The starting design was a nanobody (VHH) that sat with its CDR2 and nearby framework against a patch of strands and loops on a cytochrome b5 heme-binding domain-containing protein from Smittium. All structures and changes in binding described here were predictions, not measurements.

Target: MPVASNKESGNRRLPRFARLKPGHSHLDWIKLTTSNVDLRGVDSIRPYSLEEVSKHNKRSDCWMIINNRIYNVTPYLPFHPGGKGELMRAAGKDGTQLFMEYHSWVNPHSMLKACLVGFLS

Starting design: QVQLQESGGGLVQAGGSLRLSCAASGSISGVNSMTWYRQAPGKQREWVATMFRDGDTLYASSVEGRFTLSRDNAKNTVYLQMNSLKPEDTAVYYCNLGLSFQQYWGQGTQVTVSS

Computed backbone of the complex, before any changes:
């Protein structure tokens, strides 16, 4: 049963931004990705099977396939404008559509390049 | 369907160079990536390098800095420039086209690097 709230049907809504903790703005993400901190968590980039990617499906270990590339989005979760829970809907899966719904005007690879772990093979 | 033809393999001395070609024919409109793999006798197939549709490239750590991908869109051909070759690079090199639900493989081209 949906909660009987004051929300009205029929209104189109833009994706809702989560309230992010201080230090987790988009600018802070850019600073982090350019700081030479290891955001990948793997020794080298390589191909992965869908089965391998699917094991990385927890908030503490979250990978995502976007346009055939695989990213360790674990460090990105606190920075996601839709909140951690929304991005986790595609944890360990192909999240291309979900990601583009929140970032329709952004090249995903340029945003997540520092987290690249490989590609789907 | 899509057909792949590798070429450019051969015998070369250590420190030398070769350029491999992977020419694709047929419809390639759904191709996401073009990948080189290699397999030495008695070993598992090993990923070498991948070029994505947008032109971006990835390399295995064992070849990064020595191998370079490029492409000629008019010929639907991806090239693998292999420099500073080592005996460890000796293998049959295979081209692979990756689509959403299918992969296509070439027949392979032999690269032999002598000491």
């Amino acid at each position: 049963m949906p909660v009987a709230s004051n929300k009205e049907s029929g209104n189109r809504r833009l994706p809702r931004f989560a309230r992010l903790k201080p230090g987790h703005s988009h600018l802070d993400w850019i600073k982090l990705t350019t700081s030479n901190v290891d955001l990948r968590g793997v020794d080298s980039i390589r191909p992965y099977s869908l089965e391998e990617v699917s094991k990385h499906n927890k908030r503490s270990d979250c990978w995502m396939i976007i346009n055939n590339r695989i990213y360790n989005v674990t460090p990105y979760l606190p920075f996601h404008p839709g909140g951690k829970g929304e991005l986790m809907r595609a944890a360990g899966k192909d999240g291309t559509q979900l990601f583009m719904e929140y970032h329709s005007w952004v090249n995903p690879h340029s945003m997540l390049k520092a987290c690249l772990v490989g590609f789907l093979s | 369907q899509v057909q792949l033809q590798e070429s450019g393999g051969g015998l070369v001395q250590a420190g030398g160079s070769l350029r491999l070609s992977c020419a694709a024919s047929g419809s390639i409109s759904g191709v996401n990536s073009m990948t080189w793999y290699r397999q030495a006798p008695g070993k598992q197939r090993e990923w070498v390098a991948t070029m994505f549709r947008d032109g971006d490239t990835l390399y295995a750590s064992s070849v990064e800095g020595r191998f370079t991908l490029s492409r000629d869109n008019a010929k639907n051909t991806v090239y693998l420039q292999m420099n500073s070759l080592k005996p460890e690079d000796t293998a049959v090199y295979y081209c692979n086209l990756g689509l959403s639900f299918q992969q296509y493989w070439g027949q392979g081209t032999q690269v032999t690097v002598s000491s």

Numbering runs sequentially along each chain, without an antibody scheme. The binder's framework Trp47 lay across target Ile45, Arg46, Pro47 and Phe119, while Thr50, Phe52 and Leu58 of CDR2 gathered around that same Phe119. Binder Asp54 and Asp56 formed salt bridges with target Arg69, and framework Tyr37 hydrogen-bonded to target Ser121. Each mutant was made from the best design so far, the parent, and compared with it.

The first mutant combined Phe52 to Ile with Asp56 to Glu and was inferior by the score. Phe52 had rested against target Arg69 and Phe119, and Asp56 had reached target His109 as well as Arg69. The mutant had no reliable pose, and the loss could not be assigned to either edit.

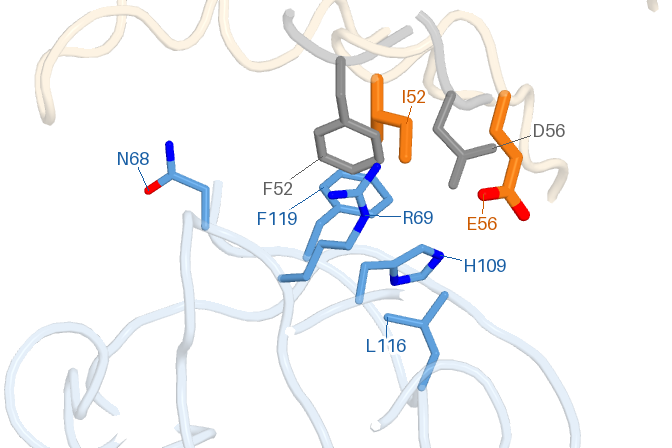
Phe52 to Ile and Asp56 to Glu, with old side chains in gray, new ones in orange, and target residues including Arg69, His109 and Phe119 in blue. Dashes in these pictures mark polar contacts in a single prediction; the text goes by what most predictions agree on, which may be fewer bonds.

Leu58 to Asn, in CDR2, also scored as inferior. The leucine had touched target Ile45, Leu116 and Phe119, and the mutant could not be placed with confidence. A polar amide was probably a poor match for that greasy patch.

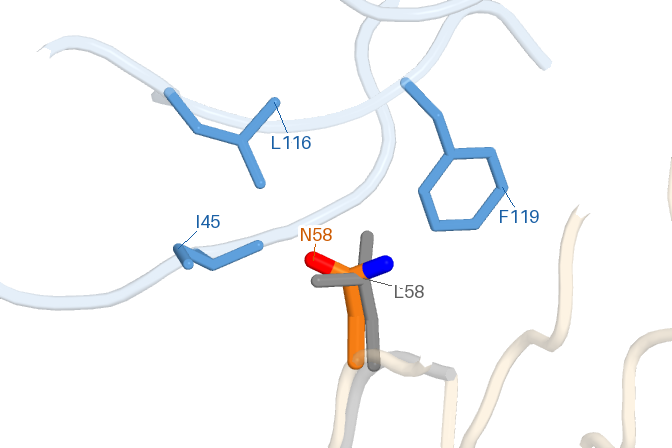
Leu58 to Asn, laid onto the parent's pose, with target Ile45, Leu116 and Phe119.

In CDR1, Ser33 to Glu was inferior to the parent. The serine had only grazed target Asn68, yet the mutant's pose was uncertain. There may have been no room for a longer, charged side chain, though the contacts did not show this.

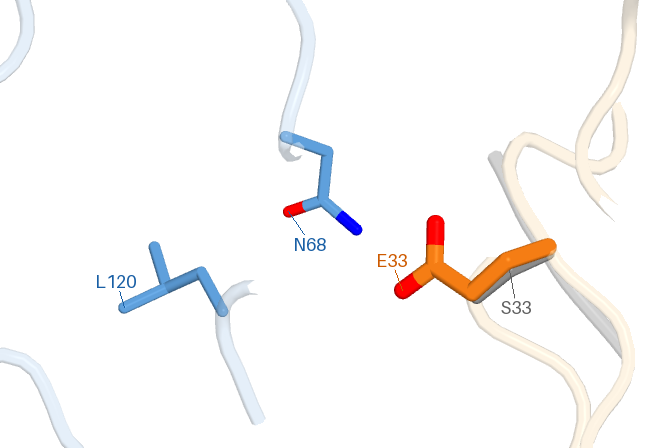
Ser33 to Glu, overlaid on the parent's pose, near target Asn68 and Leu120.

Gly98 to Arg, in CDR3, was superior by the score and became the parent. Glycine had made no stable contact, whereas arginine lay against target Leu120 and hydrogen-bonded to the backbone of Leu120 and Ser121. Reaching the end of the target chain with a long hydrogen-bond donor apparently outweighed losing the bond from binder Asp56 to target His109.

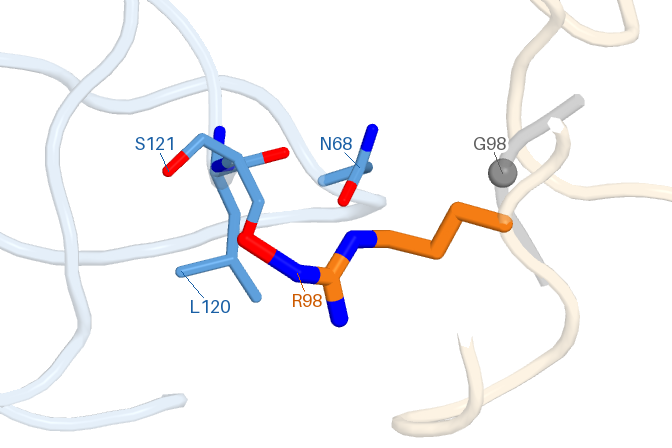
Gly98 to Arg beside target Asn68, Leu120 and Ser121.

Asn32 to Glu, in CDR1, proved superior too and was carried forward. The asparagine had leaned on target Asn68, which the glutamate hardly reached, and binder Asp56 recovered its hydrogen bond to target His109. The local contacts did not explain the gain, so the effect may have been indirect.

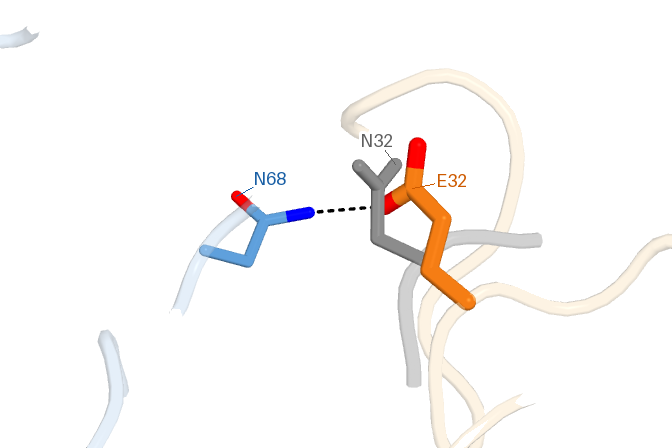
Asn32 to Glu beside target Asn68.

Pairing Thr50 to Lys with Phe52 to Leu gave a mutant that was far inferior by the score. Both original residues had contacted target Phe119, and no dependable pose remained. Lysine may have brought an unwelcome positive charge near target Arg69, but Phe52 lost its ring at the same time, so the lysine's share was unknown.

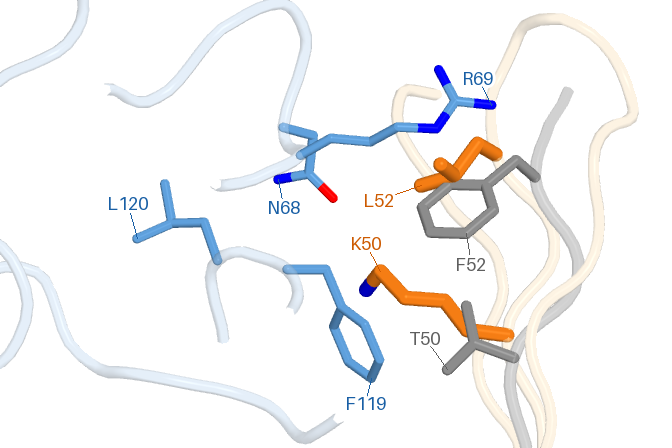
Thr50 to Lys and Phe52 to Leu with target Asn68, Arg69, Phe119 and Leu120.

Phe52 to Ala, made alone, was far inferior as well, and left the binding pose unresolved. A phenyl ring offers a broad face to both an arginine and another aromatic ring. Alanine's methyl group presumably could not cover target Arg69 and Phe119 in that way.

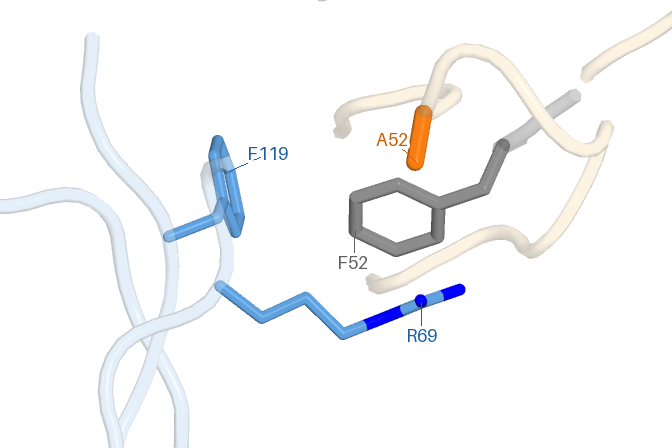
Phe52 to Ala with target Arg69 and Phe119.

With Arg98 to Tyr, the mutant came out inferior, so arginine stayed. In the parent, Arg98 had hydrogen-bonded to the backbone of target Ser121. Tyrosine instead settled against target Asn68 and Leu120, and binder Glu32 made fuller contact with Asn68. The added packing seemed to be worth less than the backbone bond.

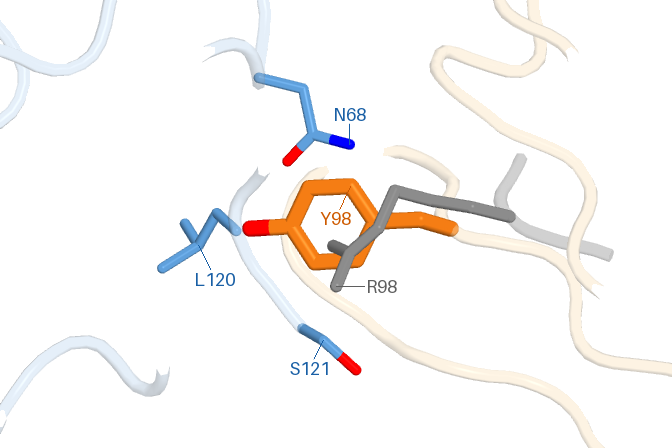
Arg98 to Tyr with target Asn68, Leu120 and Ser121.

Asp54 to Gln, in CDR2, was inferior by the score. The salt bridge to target Arg69 dwindled to a glancing touch, and binder Asp56 lost its bond to target His109. Glutamine is polar but neutral, which suggested that the negative charge mattered here.

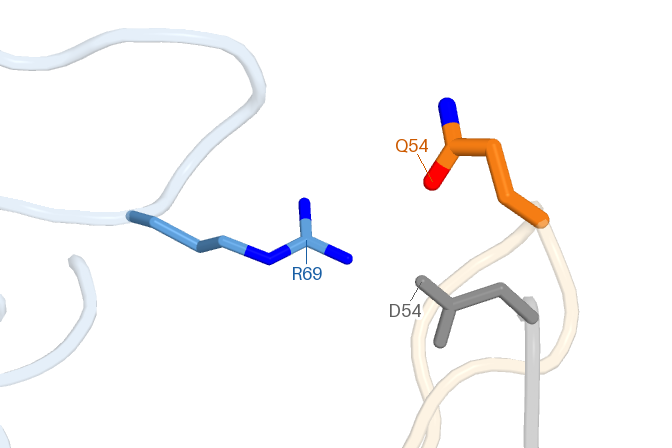
Asp54 to Gln beside target Arg69.

The Asp56 to Pro mutant scored as far inferior. The aspartate had held target Arg69 by a salt bridge and His109 by a hydrogen bond, and no trustworthy pose emerged without it. Proline's side chain can make neither interaction, and its rigid backbone may also have distorted CDR2.

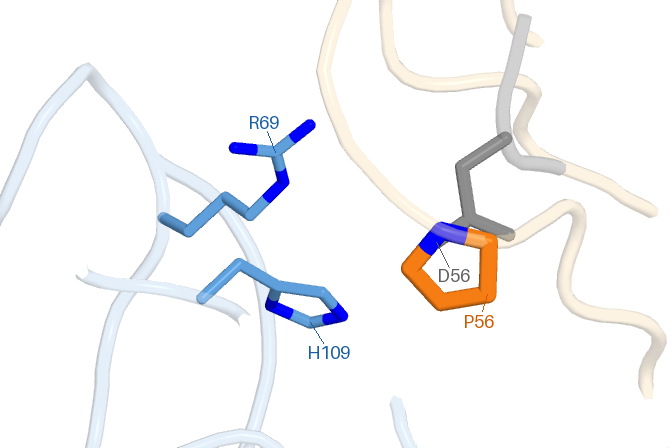
Asp56 to Pro with target Arg69 and His109.

Glu32 to Gln together with Phe52 to Trp was inferior to the parent. Tryptophan kept the contacts with target Arg69 and Phe119 and hydrogen-bonded to the backbone of target Asn68, while Gln32 rested on target Asn67 and Asn68. Binder Arg98 also met Asn68, and binder Phe101 met target Asp94. However, binder Leu58 shifted from target Leu116 to Phe119, and the bond from Asp56 to target His109 disappeared. The larger ring may have nudged the interface out of place, though the edits were not separated. New contacts alone did not make a better design.

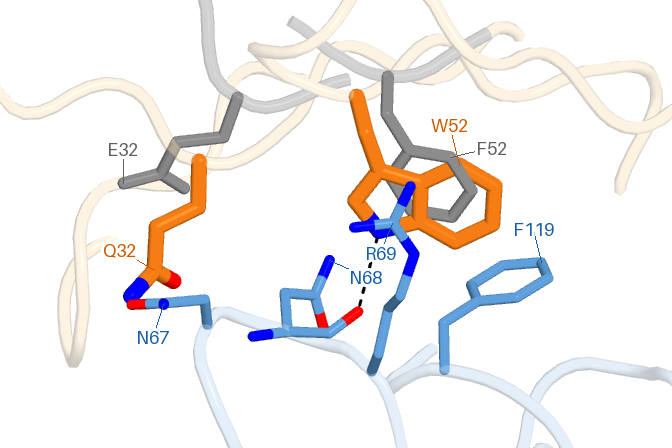
Glu32 to Gln and Phe52 to Trp with target Asn67, Asn68, Arg69 and Phe119.

Phe52 to Tyr was far inferior by the score. It added only a hydroxyl to the ring that had lain against target Arg69 and Phe119, yet the binder could no longer be placed reliably. Perhaps the ring's tip had neither the space nor a partner for a polar group.

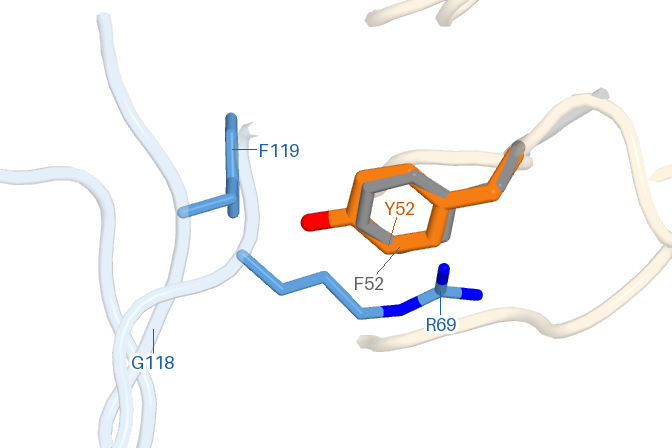
Phe52 to Tyr, set onto the parent's pose, with target Arg69, Gly118 and Phe119.

A mutant carrying Phe52 to Leu and Leu58 to Thr turned out far inferior, with no convincing pose. In the parent, Phe52 had covered target Arg69 and Phe119, and Leu58 had covered target Ile45 and Leu116. Shrinking both probably removed too much nonpolar surface, in unknown proportions.

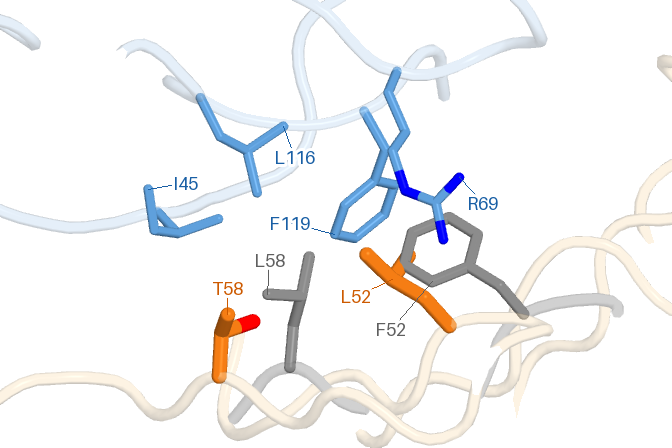
Phe52 to Leu and Leu58 to Thr with target Ile45, Arg69, Leu116 and Phe119.

Asp54 to Glu was superior by the score and became the new parent. The salt bridge to target Arg69 survived, and binder Phe52 gained contact with target Asn68, although Asp56 let go of target His109 and Leu58 of target Ile45. Glutamine, of similar length, had scored below aspartate, so the extra reach seemed useful only with the charge retained.

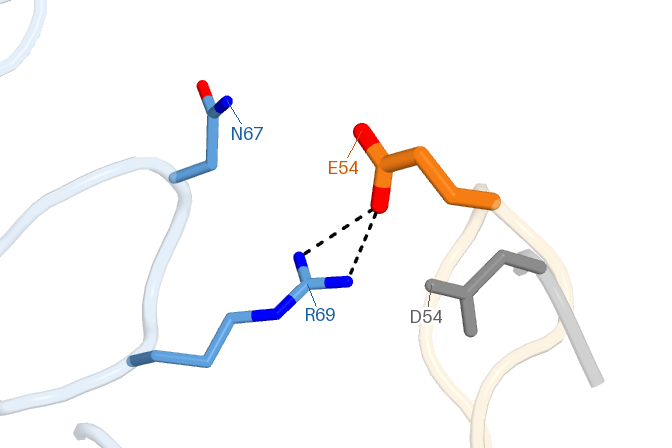
Asp54 to Glu with target Asn67 and Arg69.

Ser29 to Ala plus Thr50 to Ile gave a superior mutant, and both edits were kept. Position 29 in CDR1 had no lasting target contact before or after. Ile50 met target Phe119 as threonine had, and binder Trp47 gained a hydrogen bond to the backbone of target Ile45. A fully nonpolar side chain plausibly suited the Phe119 ring better, but neither edit was tested alone.

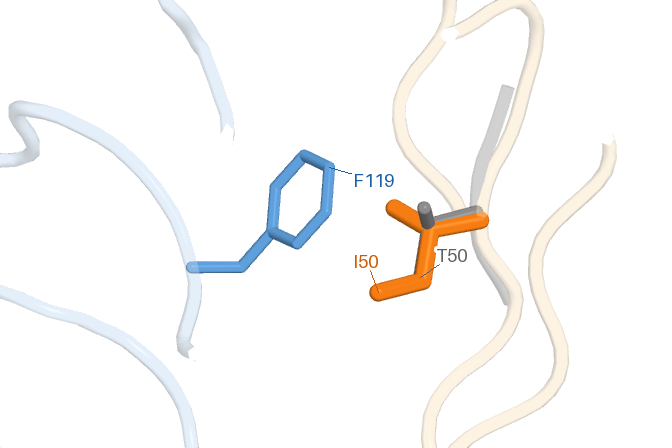
Thr50 to Ile beside target Phe119.

Gly30 to Ser scored about level with the parent and was not adopted. Neither residue made a persistent contact with the target, consistent with this part of CDR1 lying outside the interface.

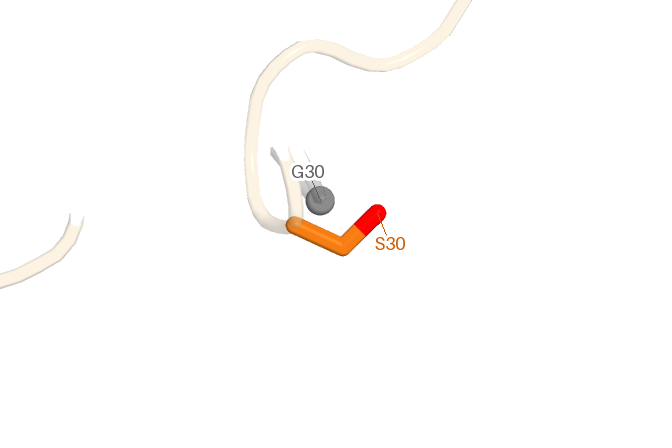
Gly30 to Ser, with no target residue near enough to draw.

On its own, Phe52 to Leu was far inferior by the score. The ring had by then been touching target Asn68, Arg69 and Phe119, and the leucine mutant had no well-defined pose. Hydrophobicity without the flat aromatic shape appeared insufficient, and this edit might have accounted for much of the loss in the earlier pairs that contained it.

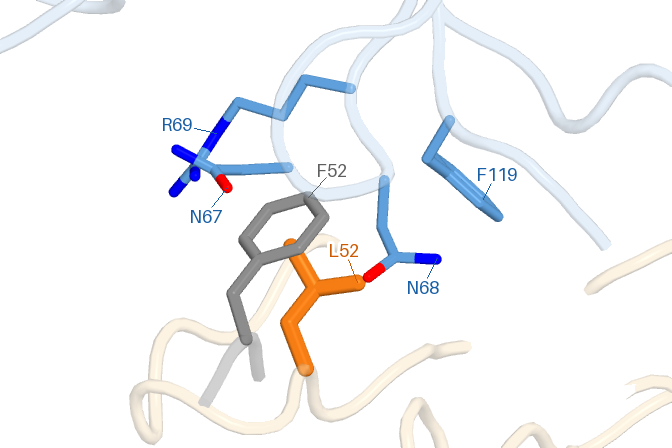
Phe52 to Leu with target Asn67, Asn68, Arg69 and Phe119.

Combining Phe52 to Tyr with Asp56 to Arg produced a far inferior mutant whose placement was uncertain. Both original residues had engaged target Arg69, and swapping its acidic partner for another arginine would be expected to cause repulsion. Tyrosine alone had already been very costly, however, so the price of the charge reversal was unclear.

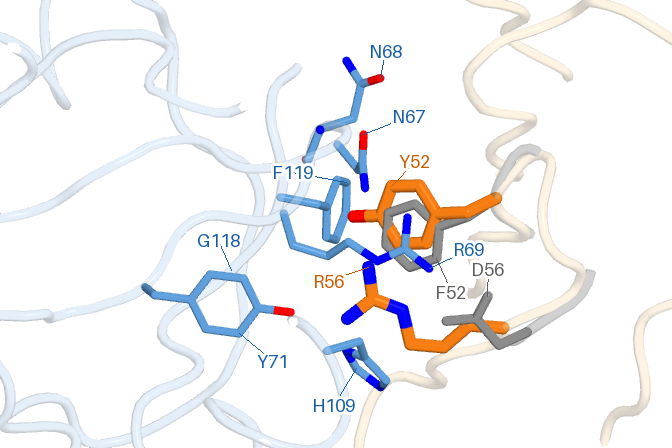
Phe52 to Tyr and Asp56 to Arg, laid onto the parent's pose, with target residues including Arg69, Tyr71, His109 and Phe119.

The best design overall carried Ser29 to Ala, Asn32 to Glu, Thr50 to Ile, Asp54 to Glu and Gly98 to Arg. It was far superior to the starting design by the score, and its interface was predicted with confidence.

Final design: QVQLQESGGGLVQAGGSLRLSCAASGSIAGVESMTWYRQAPGKQREWVAIMFREGDTLYASSVEGRFTLSRDNAKNTVYLQMNSLKPEDTAVYYCNLRLSFQQYWGQGTQVTVSS

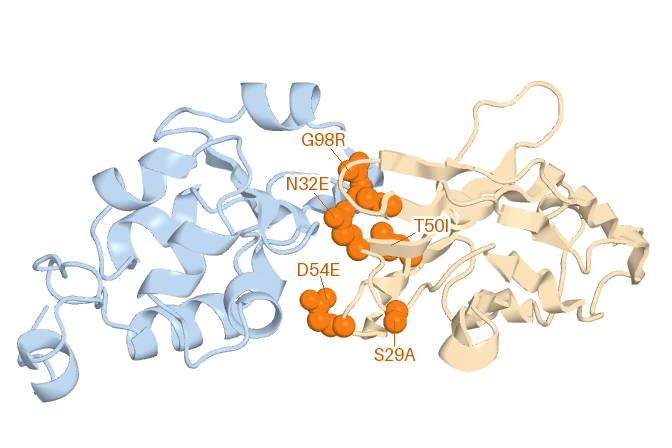
The whole final complex, with the target in pale blue, the binder in pale orange and side chains that differ from the start as orange spheres.

The predictions favored a nonpolar surround for target Phe119, built from binder Trp47, Ile50 and Phe52 with Thr35 alongside, and Leu58 covering nearby target Leu116. At position 52 they preferred phenylalanine to every smaller, aliphatic, hydroxylated or larger replacement tried. Target Arg69 was best served by acidic partners, Glu54 and Asp56. At the target's chain end, the predictions favored a long donor, Arg98, which lay against target Leu120 and, like binder Gln103, hydrogen-bonded to the backbone of target Ser121. They also favored binder Glu32, for reasons the contacts left open.

By the same predictions, the things to avoid in the binder were replacing Phe52, removing either acid facing target Arg69, putting a polar residue at 58 or glutamate at 33, and trading the backbone bond of Arg98 for packing alone.